Side-chain recognition between a nanobody and an AraC/XylS-type domain

The target is an HTH araC/xylS-type domain-containing protein from an uncultured Woeseiaceae bacterium.

Target sequence: MKHGGDFIDSLNRVLGQSYTTSTLSVSQMAARMRISERQLQRRVKALTGLSPKQYLRRYRLEQSLVYLRDGVPVGEVAKAAGFSSHAYFTSCFKAEFGATPSRFQQGCR

Starting nanobody, numbered sequentially along its chain: EVQLVESGGGLVQAGESLRLSCAASGSIESFSFLGWYRQPPGKQREGVAAILNGGYLVYAESVKGRFAISKANAKNTVYLQMNSLRPEDTAVYYCKVSNIASSYWGQGTQVTVSS

Structure prediction before any mutation:
């Protein structure tokens, strides 16, 4: 079903093209969406309950699931998903999904 | 929904090259993983190479420096250039594309490398 003003779909499309850049800023996200940073913050919060930074982090974690499921070596996944460090990625992944990336990947077999 | 067809396999001598193609029936731009796997005779399927979102390339250690994965979005096609082939590269090669919601596999193309 298609809805006019598919804001989240548009945001996901923008993030799909840029999330791997570890320094992607909220202002850059807003610019790619062709809205103000304040408008981006308001609309993401209203639709998802998250700030744009929190939303981006979750987006990266969800993309990392695809990589892990498809057998990408765990040591490559953090950088491929746009995290600046492996340790930070592992911490965020455990908090979000309840298991380390390595344990999650073993369960996909 | 999306169908994948591999081609370019065949019989070659050690040291030669082959280029595999994986033609998709629809756009490959929506997938965050585009990859090649292989299944050697009597062994389990293993990952060979992948293109991840942002153009990040991944290779199995056994093929680094010899194989190169690429794509042409306009042709909805993923490629695997295989140089300096060895008998242990003999396998059925499979293409896979994935996103969070879906995964699609090709039917495979045979590569046989004789000594």

All structures and binding effects described here are computed by a model, not measured.

Round 1 introduces Y56N and S103T into the starting nanobody, and the pair is predicted to be strongly deleterious. Binder Tyr56, in CDR2, hydrogen-bonds to target Glu76 and lies against Lys79 and Ala80, whereas binder Ser103, in CDR3, only grazes target Arg69. The variant has no reliable binding pose. Asparagine's shorter reach is a plausible cause, though the mutations are not separated. The starting sequence remains the working design.

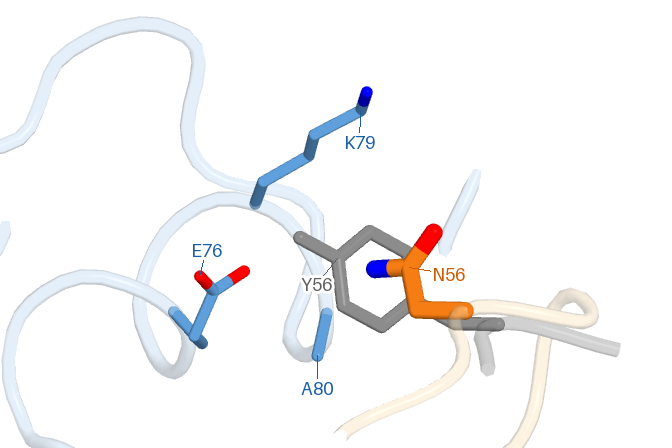
Y56N beside target Glu76, Lys79 and Ala80, with the old side chain gray, the new one orange and target residues blue. Dashes in these pictures mark polar contacts in a single prediction; the description keeps to bonds found in a majority of the models.

Round 2 combines F33Y and L52P, and the modelled interface deteriorates sharply. Originally, binder Phe33 in CDR1 rests on target Asp70 and Val72, and binder Leu52 in CDR2 on target Tyr67 and Val72. The variant docks differently: its Tyr33 meets target Phe97 and Phe104, hydrogen-bonding to the Phe97 backbone, while its Pro52 meets target Leu65 and Phe104. These contacts apparently compensate poorly for the original nonpolar cluster around Val72.

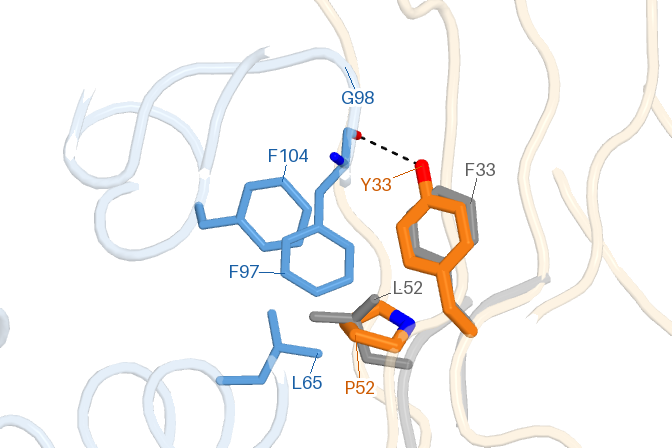
F33Y and L52P, with the old binder laid onto the new pose, near target Leu65, Phe97, Gly98 and Phe104.

In round 3, G54N with N99Y is predicted to be highly deleterious. Binder Gly54 in CDR2 just brushes target Thr20, and binder Asn99 in CDR3 makes a backbone hydrogen bond to target Arg69. No dependable pose emerges. Both replacements add bulk, and either could disturb its loop.

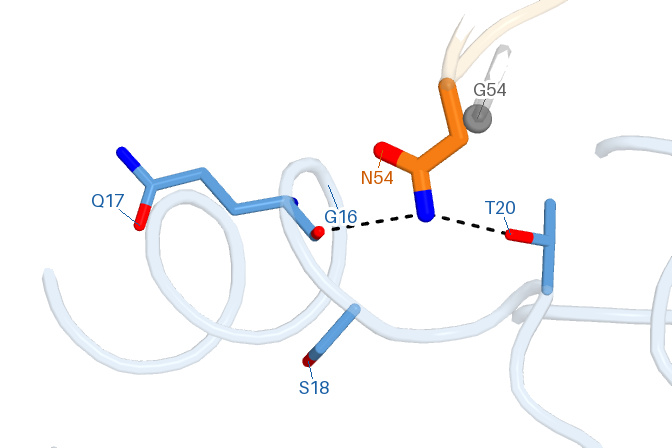
G54N near target Gly16, Gln17, Ser18 and Thr20.

L52W and Y56L follow in round 4, where the modelled interface deteriorates severely and the placement becomes uncertain. Tryptophan may be too large for binder Leu52's site against target Tyr67 and Val72, while leucine cannot reproduce binder Tyr56's hydrogen bond to target Glu76.

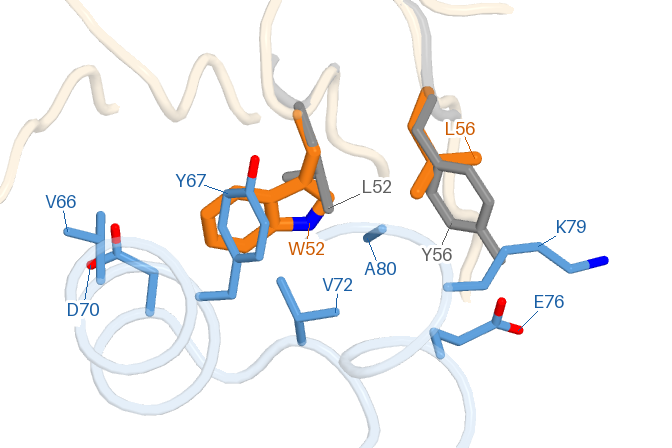
L52W and Y56L, laid onto the earlier pose, near target Tyr67, Val72, Glu76, Lys79 and Ala80.

Round 5 tests S32K alone, which is predicted to be deleterious. Binder Ser32 in CDR1 hydrogen-bonds to target Gln63. Lysine lies along Gln63 and Val66 without making that bond, and binder Val58 loses touch with target Pro73. A short polar side chain seems to suit this helix surface better than a long, charged one.

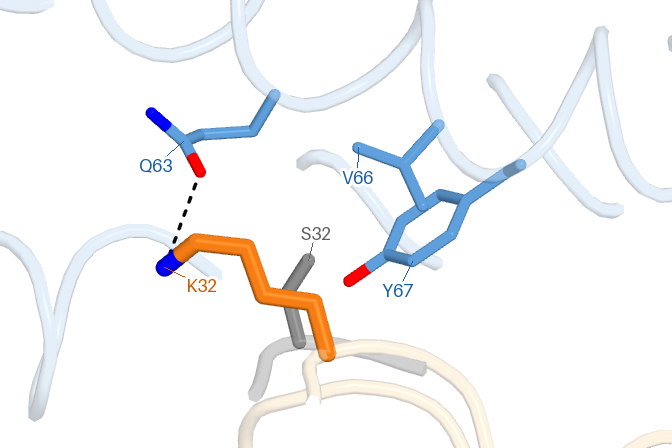
S32K beside target Gln63, Val66 and Tyr67.

With I100L in round 6, the modelled interface improves. Binder Ile100 in CDR3 contacts target Glu62 and Val66. Leucine keeps both, reaches Leu65 and adds a backbone hydrogen bond to Arg69, although binder Val58 parts from target Pro73. The two side chains are isomers, so the gain probably comes from shape: leucine branches farther from the backbone and may settle better against the helix. This variant becomes the working design.

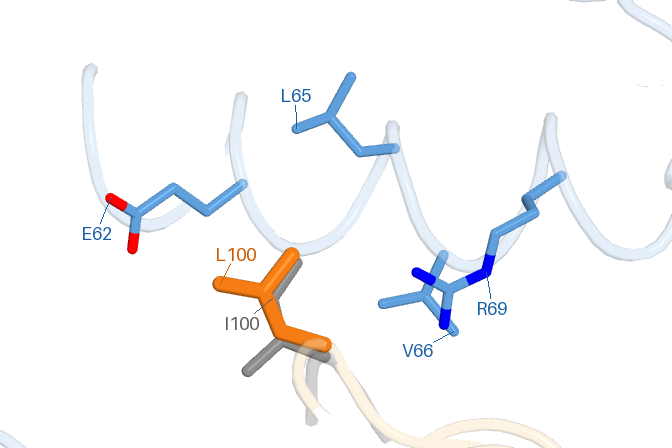
I100L beside target Glu62, Leu65, Val66 and Arg69.

Round 7 makes Y56F, a mutation predicted to be deleterious. The binder's ring still lies against target Lys79 and Ala80 and now touches Thr20, but its hydrogen bond and packing with Glu76 disappear. Binder Asn53 gains a hydrogen bond to target Tyr19, and binder Val58 regains target Pro73, yet the loss stands. Since only a hydroxyl is removed, its bond to the carboxylate appears valuable.

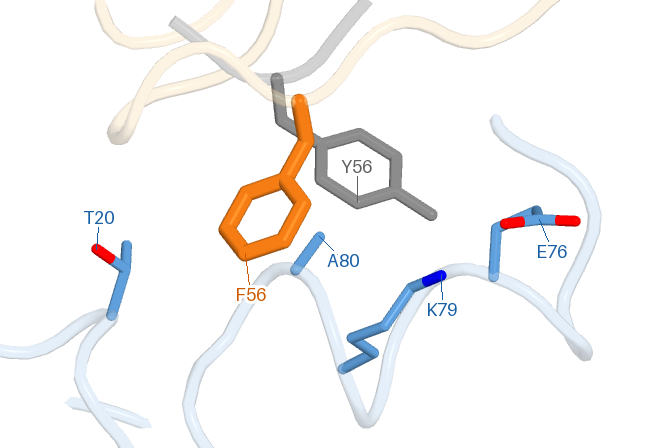
Y56F beside target Thr20, Glu76, Lys79 and Ala80.

Round 8 pairs F33Y with N53H, and the modelled interface deteriorates greatly. Binder Tyr33 keeps phenylalanine's contacts with target Asp70 and Val72. In CDR2, binder His53 preserves asparagine's contact with target Tyr19 and its backbone hydrogen bond to Tyr67, and also touches Gly16, bonding to its backbone. Binder Val58 again reaches target Pro73. These retained and added contacts do not explain the decline.

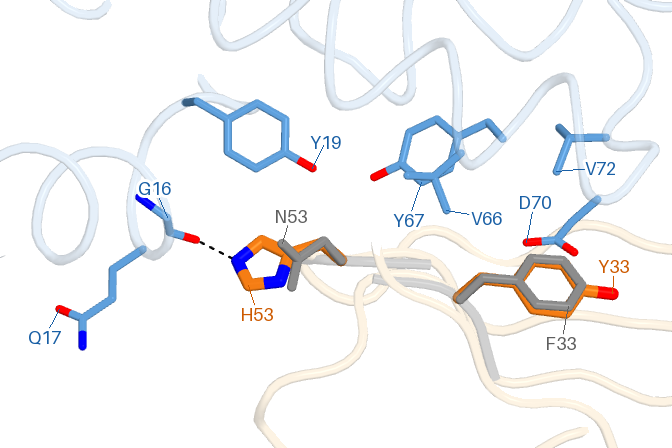
N53H and F33Y near target Gly16, Tyr19, Tyr67, Asp70 and Val72.

Together, S32N and Y56F in round 9 are predicted to be strongly deleterious. Binder Asn32 keeps the hydrogen bond to target Gln63 and adds contact with Val66, while binder Phe56 again loses target Glu76. That loss probably contributes, but the contacts leave unclear why the pair fares worse than Y56F alone.

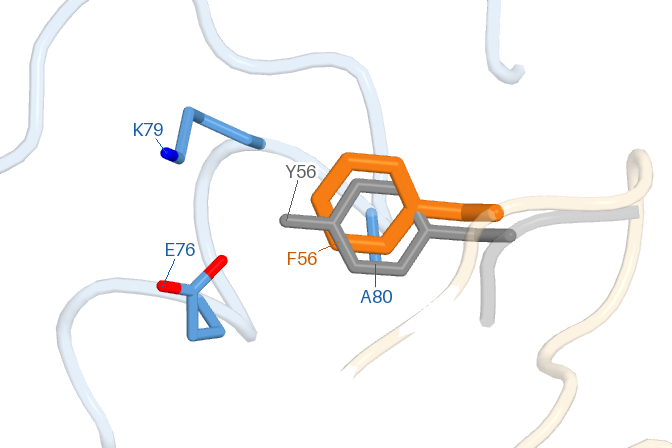
Y56F beside target Glu76, Lys79 and Ala80.

Round 10 introduces F33G, and the modelled interface deteriorates markedly. Without its ring, binder position 33 leaves target Val72 and scarcely reaches Asp70. Binder Asn99 also loses its backbone bond to target Arg69, though binder Asn53 gains a bond to target Tyr19. The ring thus seems both to cover target surface and to help seat CDR3.

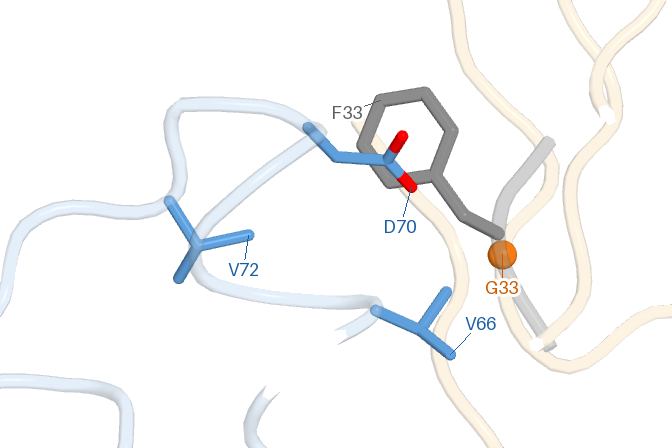
F33G beside target Val66, Asp70 and Val72.

The prediction for round 11, S32P with F33P, is strongly deleterious, and no credible pose remains. The binder gives up both the hydroxyl that bonds to target Gln63 and the ring over target Asp70 and Val72. Consecutive prolines may also distort CDR1.

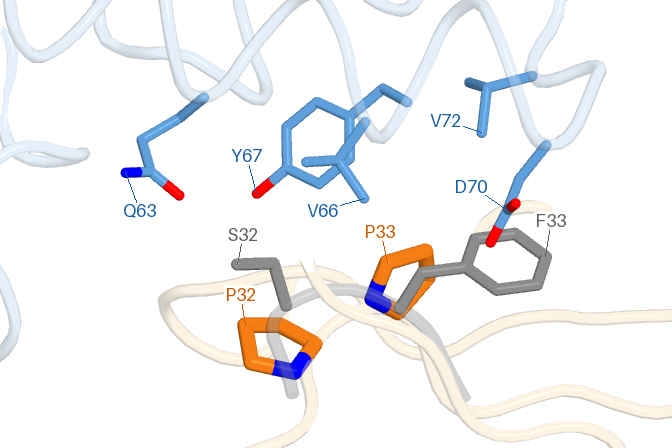
F33P and S32P near target Gln63, Val66, Tyr67, Asp70 and Val72.

In round 12, F33L and S98P make the modelled interface deteriorate severely, leaving the pose unresolved. Both sites face target Asp70: binder Phe33 rests against it, and binder Ser98 in CDR3 hydrogen-bonds to it. Leucine lacks the flat ring and proline cannot donate a hydrogen bond, so either could be responsible.

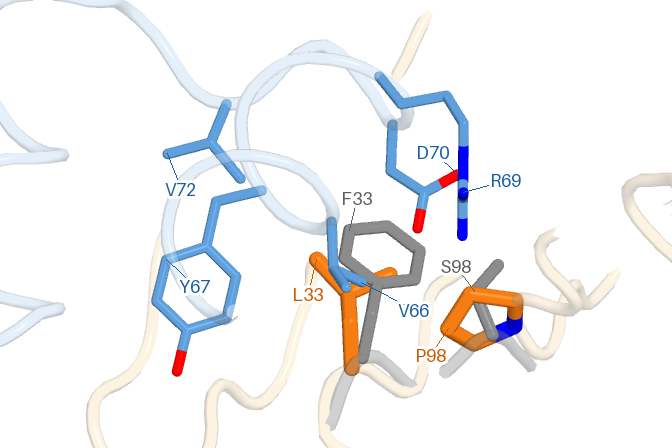
F33L and S98P, laid onto the earlier pose, near target Arg69, Asp70 and Val72.

Round 13 tests N99F by itself, and it is predicted to be highly deleterious. The model cannot place this variant with confidence. Binder Asn99 bonds to target Arg69 through its backbone, which phenylalanine could also do in principle. Crowding or a changed loop shape is therefore a likelier cause, consistent with the tyrosine variant in round 3.

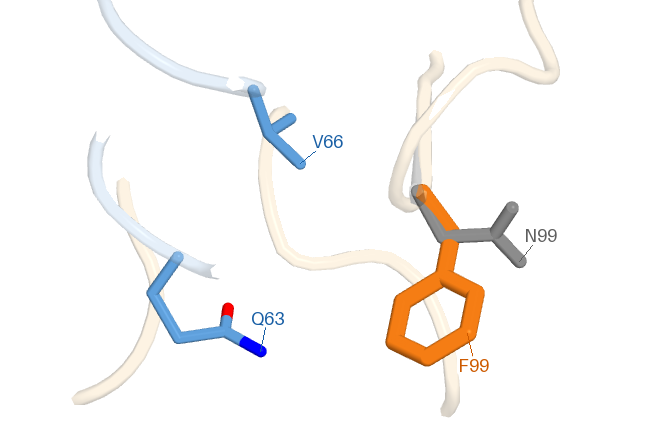
N99F, laid onto the earlier pose, near target Gln63 and Val66.

When round 14 brings in S32F and L52Y, the modelled interface deteriorates sharply and no trustworthy pose is found. Phenylalanine cannot make binder Ser32's hydrogen bond to target Gln63, and tyrosine may overfill binder Leu52's site beside target Tyr67 and Val72.

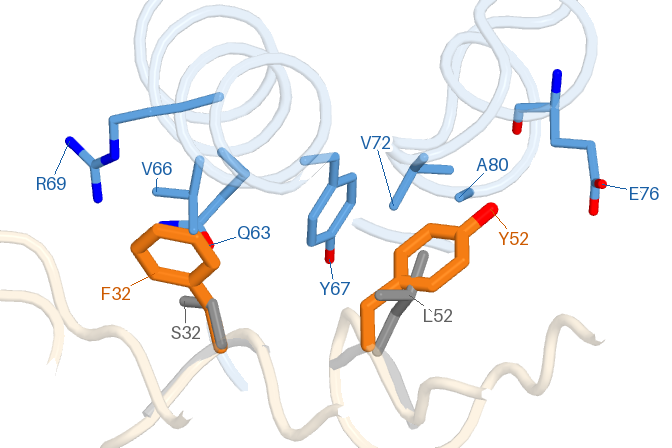
L52Y and S32F, laid onto the earlier pose, near target Gln63, Val66, Tyr67 and Val72.

Round 15 combines L52M and S98A, with a strongly deleterious predicted effect. Although both mutations are chemically modest, the pose is again uncertain. Methionine replaces the binder's branched side chain beside target Tyr67 and Val72 with a flexible one, and alanine removes a hydrogen-bond partner of target Asp70. Their shares of the loss are unknown.

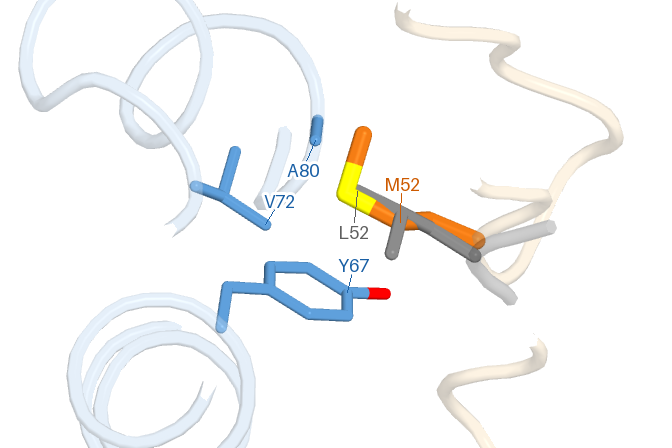
L52M beside target Tyr67, Val72 and Ala80.

Y56L is tried alone in round 16, and the modelled interface deteriorates greatly. Of binder Tyr56's target partners, leucine retains Ala80 but loses Glu76 and Lys79. Binder Asn53 and Val58 make the same gains as in round 7. Phenylalanine costs less on the same working design, suggesting that the ring contributes as well as the hydroxyl.

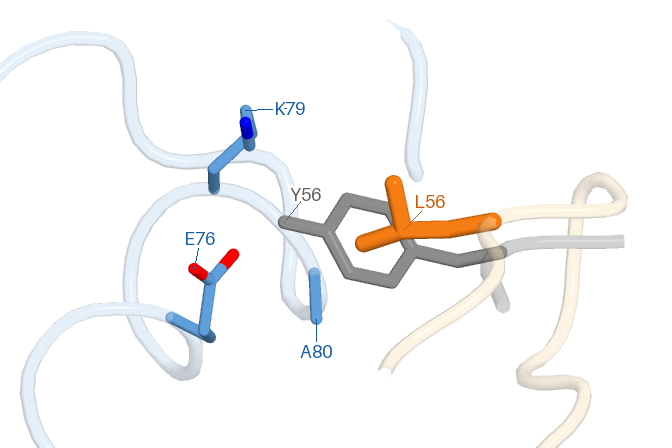
Y56L beside target Glu76, Lys79 and Ala80.

Round 17 introduces N53S and G54P, which are predicted to be beneficial. Binder Ser53 keeps the backbone hydrogen bond to target Tyr67 and replaces asparagine's packing against Tyr19 with another backbone bond. Binder Pro54 lightly touches target Gly16, Gln17, Tyr19 and Thr20, where glycine had no steady contact, and binder Ser32 now meets target Tyr67. A smaller side chain beside a rigid proline may help CDR2 settle, though neither mutation is isolated. Both join Leu100 in the working design.

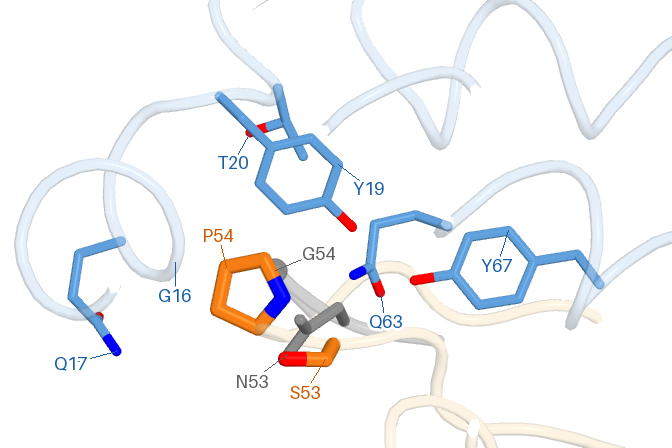
N53S and G54P near target Gly16, Gln17, Tyr19, Thr20 and Tyr67.

Round 18 adds S32N and G55D, and the modelled interface improves. Binder Asn32 keeps serine's hydrogen bond to target Gln63 and its contact with Tyr67, while also fitting against Gln63 and Val66. Binder position 55 in CDR2 has no steady target contact before or after, but binder Leu52 now reaches target Ala80. Aspartate might act through loop shape. S32N also appears in the deleterious pair of round 9, in a different setting, so its own contribution is uncertain. Both mutations are kept.

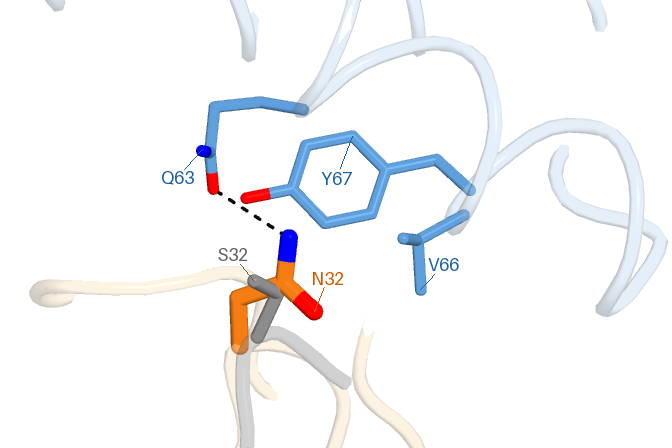
S32N beside target Gln63, Val66 and Tyr67.

The best design overall carries S32N, N53S, G54P, G55D and I100L. Its interface is modelled with confidence and predicted to be much better than the starting one.

Final sequence: EVQLVESGGGLVQAGESLRLSCAASGSIESFNFLGWYRQPPGKQREGVAAILSPDYLVYAESVKGRFAISKANAKNTVYLQMNSLRPEDTAVYYCKVSNLASSYWGQGTQVTVSS

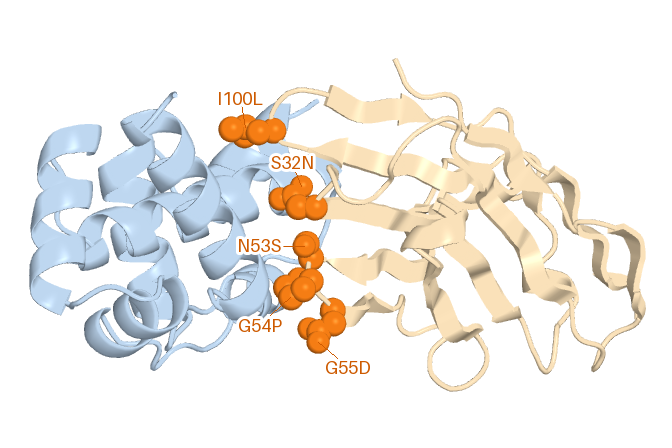
The final complex, with the target pale blue, the binder pale orange and side chains that differ from the start as orange spheres.

The predictions favor a binder that surrounds target Asp70 and covers the neighboring nonpolar surface. Binder Lys96 forms a salt bridge with Asp70, Ser98 hydrogen-bonds to it, and framework Tyr37 bonds to its backbone, although none of these is tested alone. Binder Phe33 and Leu52 meet over target Val72, assisted by Val58. Binder position 56 favors tyrosine, whose ring lies against target Lys79 and Ala80 while its hydroxyl reaches Glu76. At binder position 100, leucine is preferred to isoleucine against target Leu65 and Val66.

Elsewhere, the predictions favor compact side chains on the binder: serine or asparagine at 32 for target Gln63, asparagine at 99 where the backbone meets target Arg69, and the Ser53–Pro54 pair by target Tyr19 and Tyr67, followed by Asp55. They disfavor removing the ring at 33, the hydroxyl or ring at 56, and introducing lysine at 32 or an aromatic residue at 99. Replacements of binder Leu52 and Ser98, and prolines in CDR1, also fare poorly, though only as parts of pairs.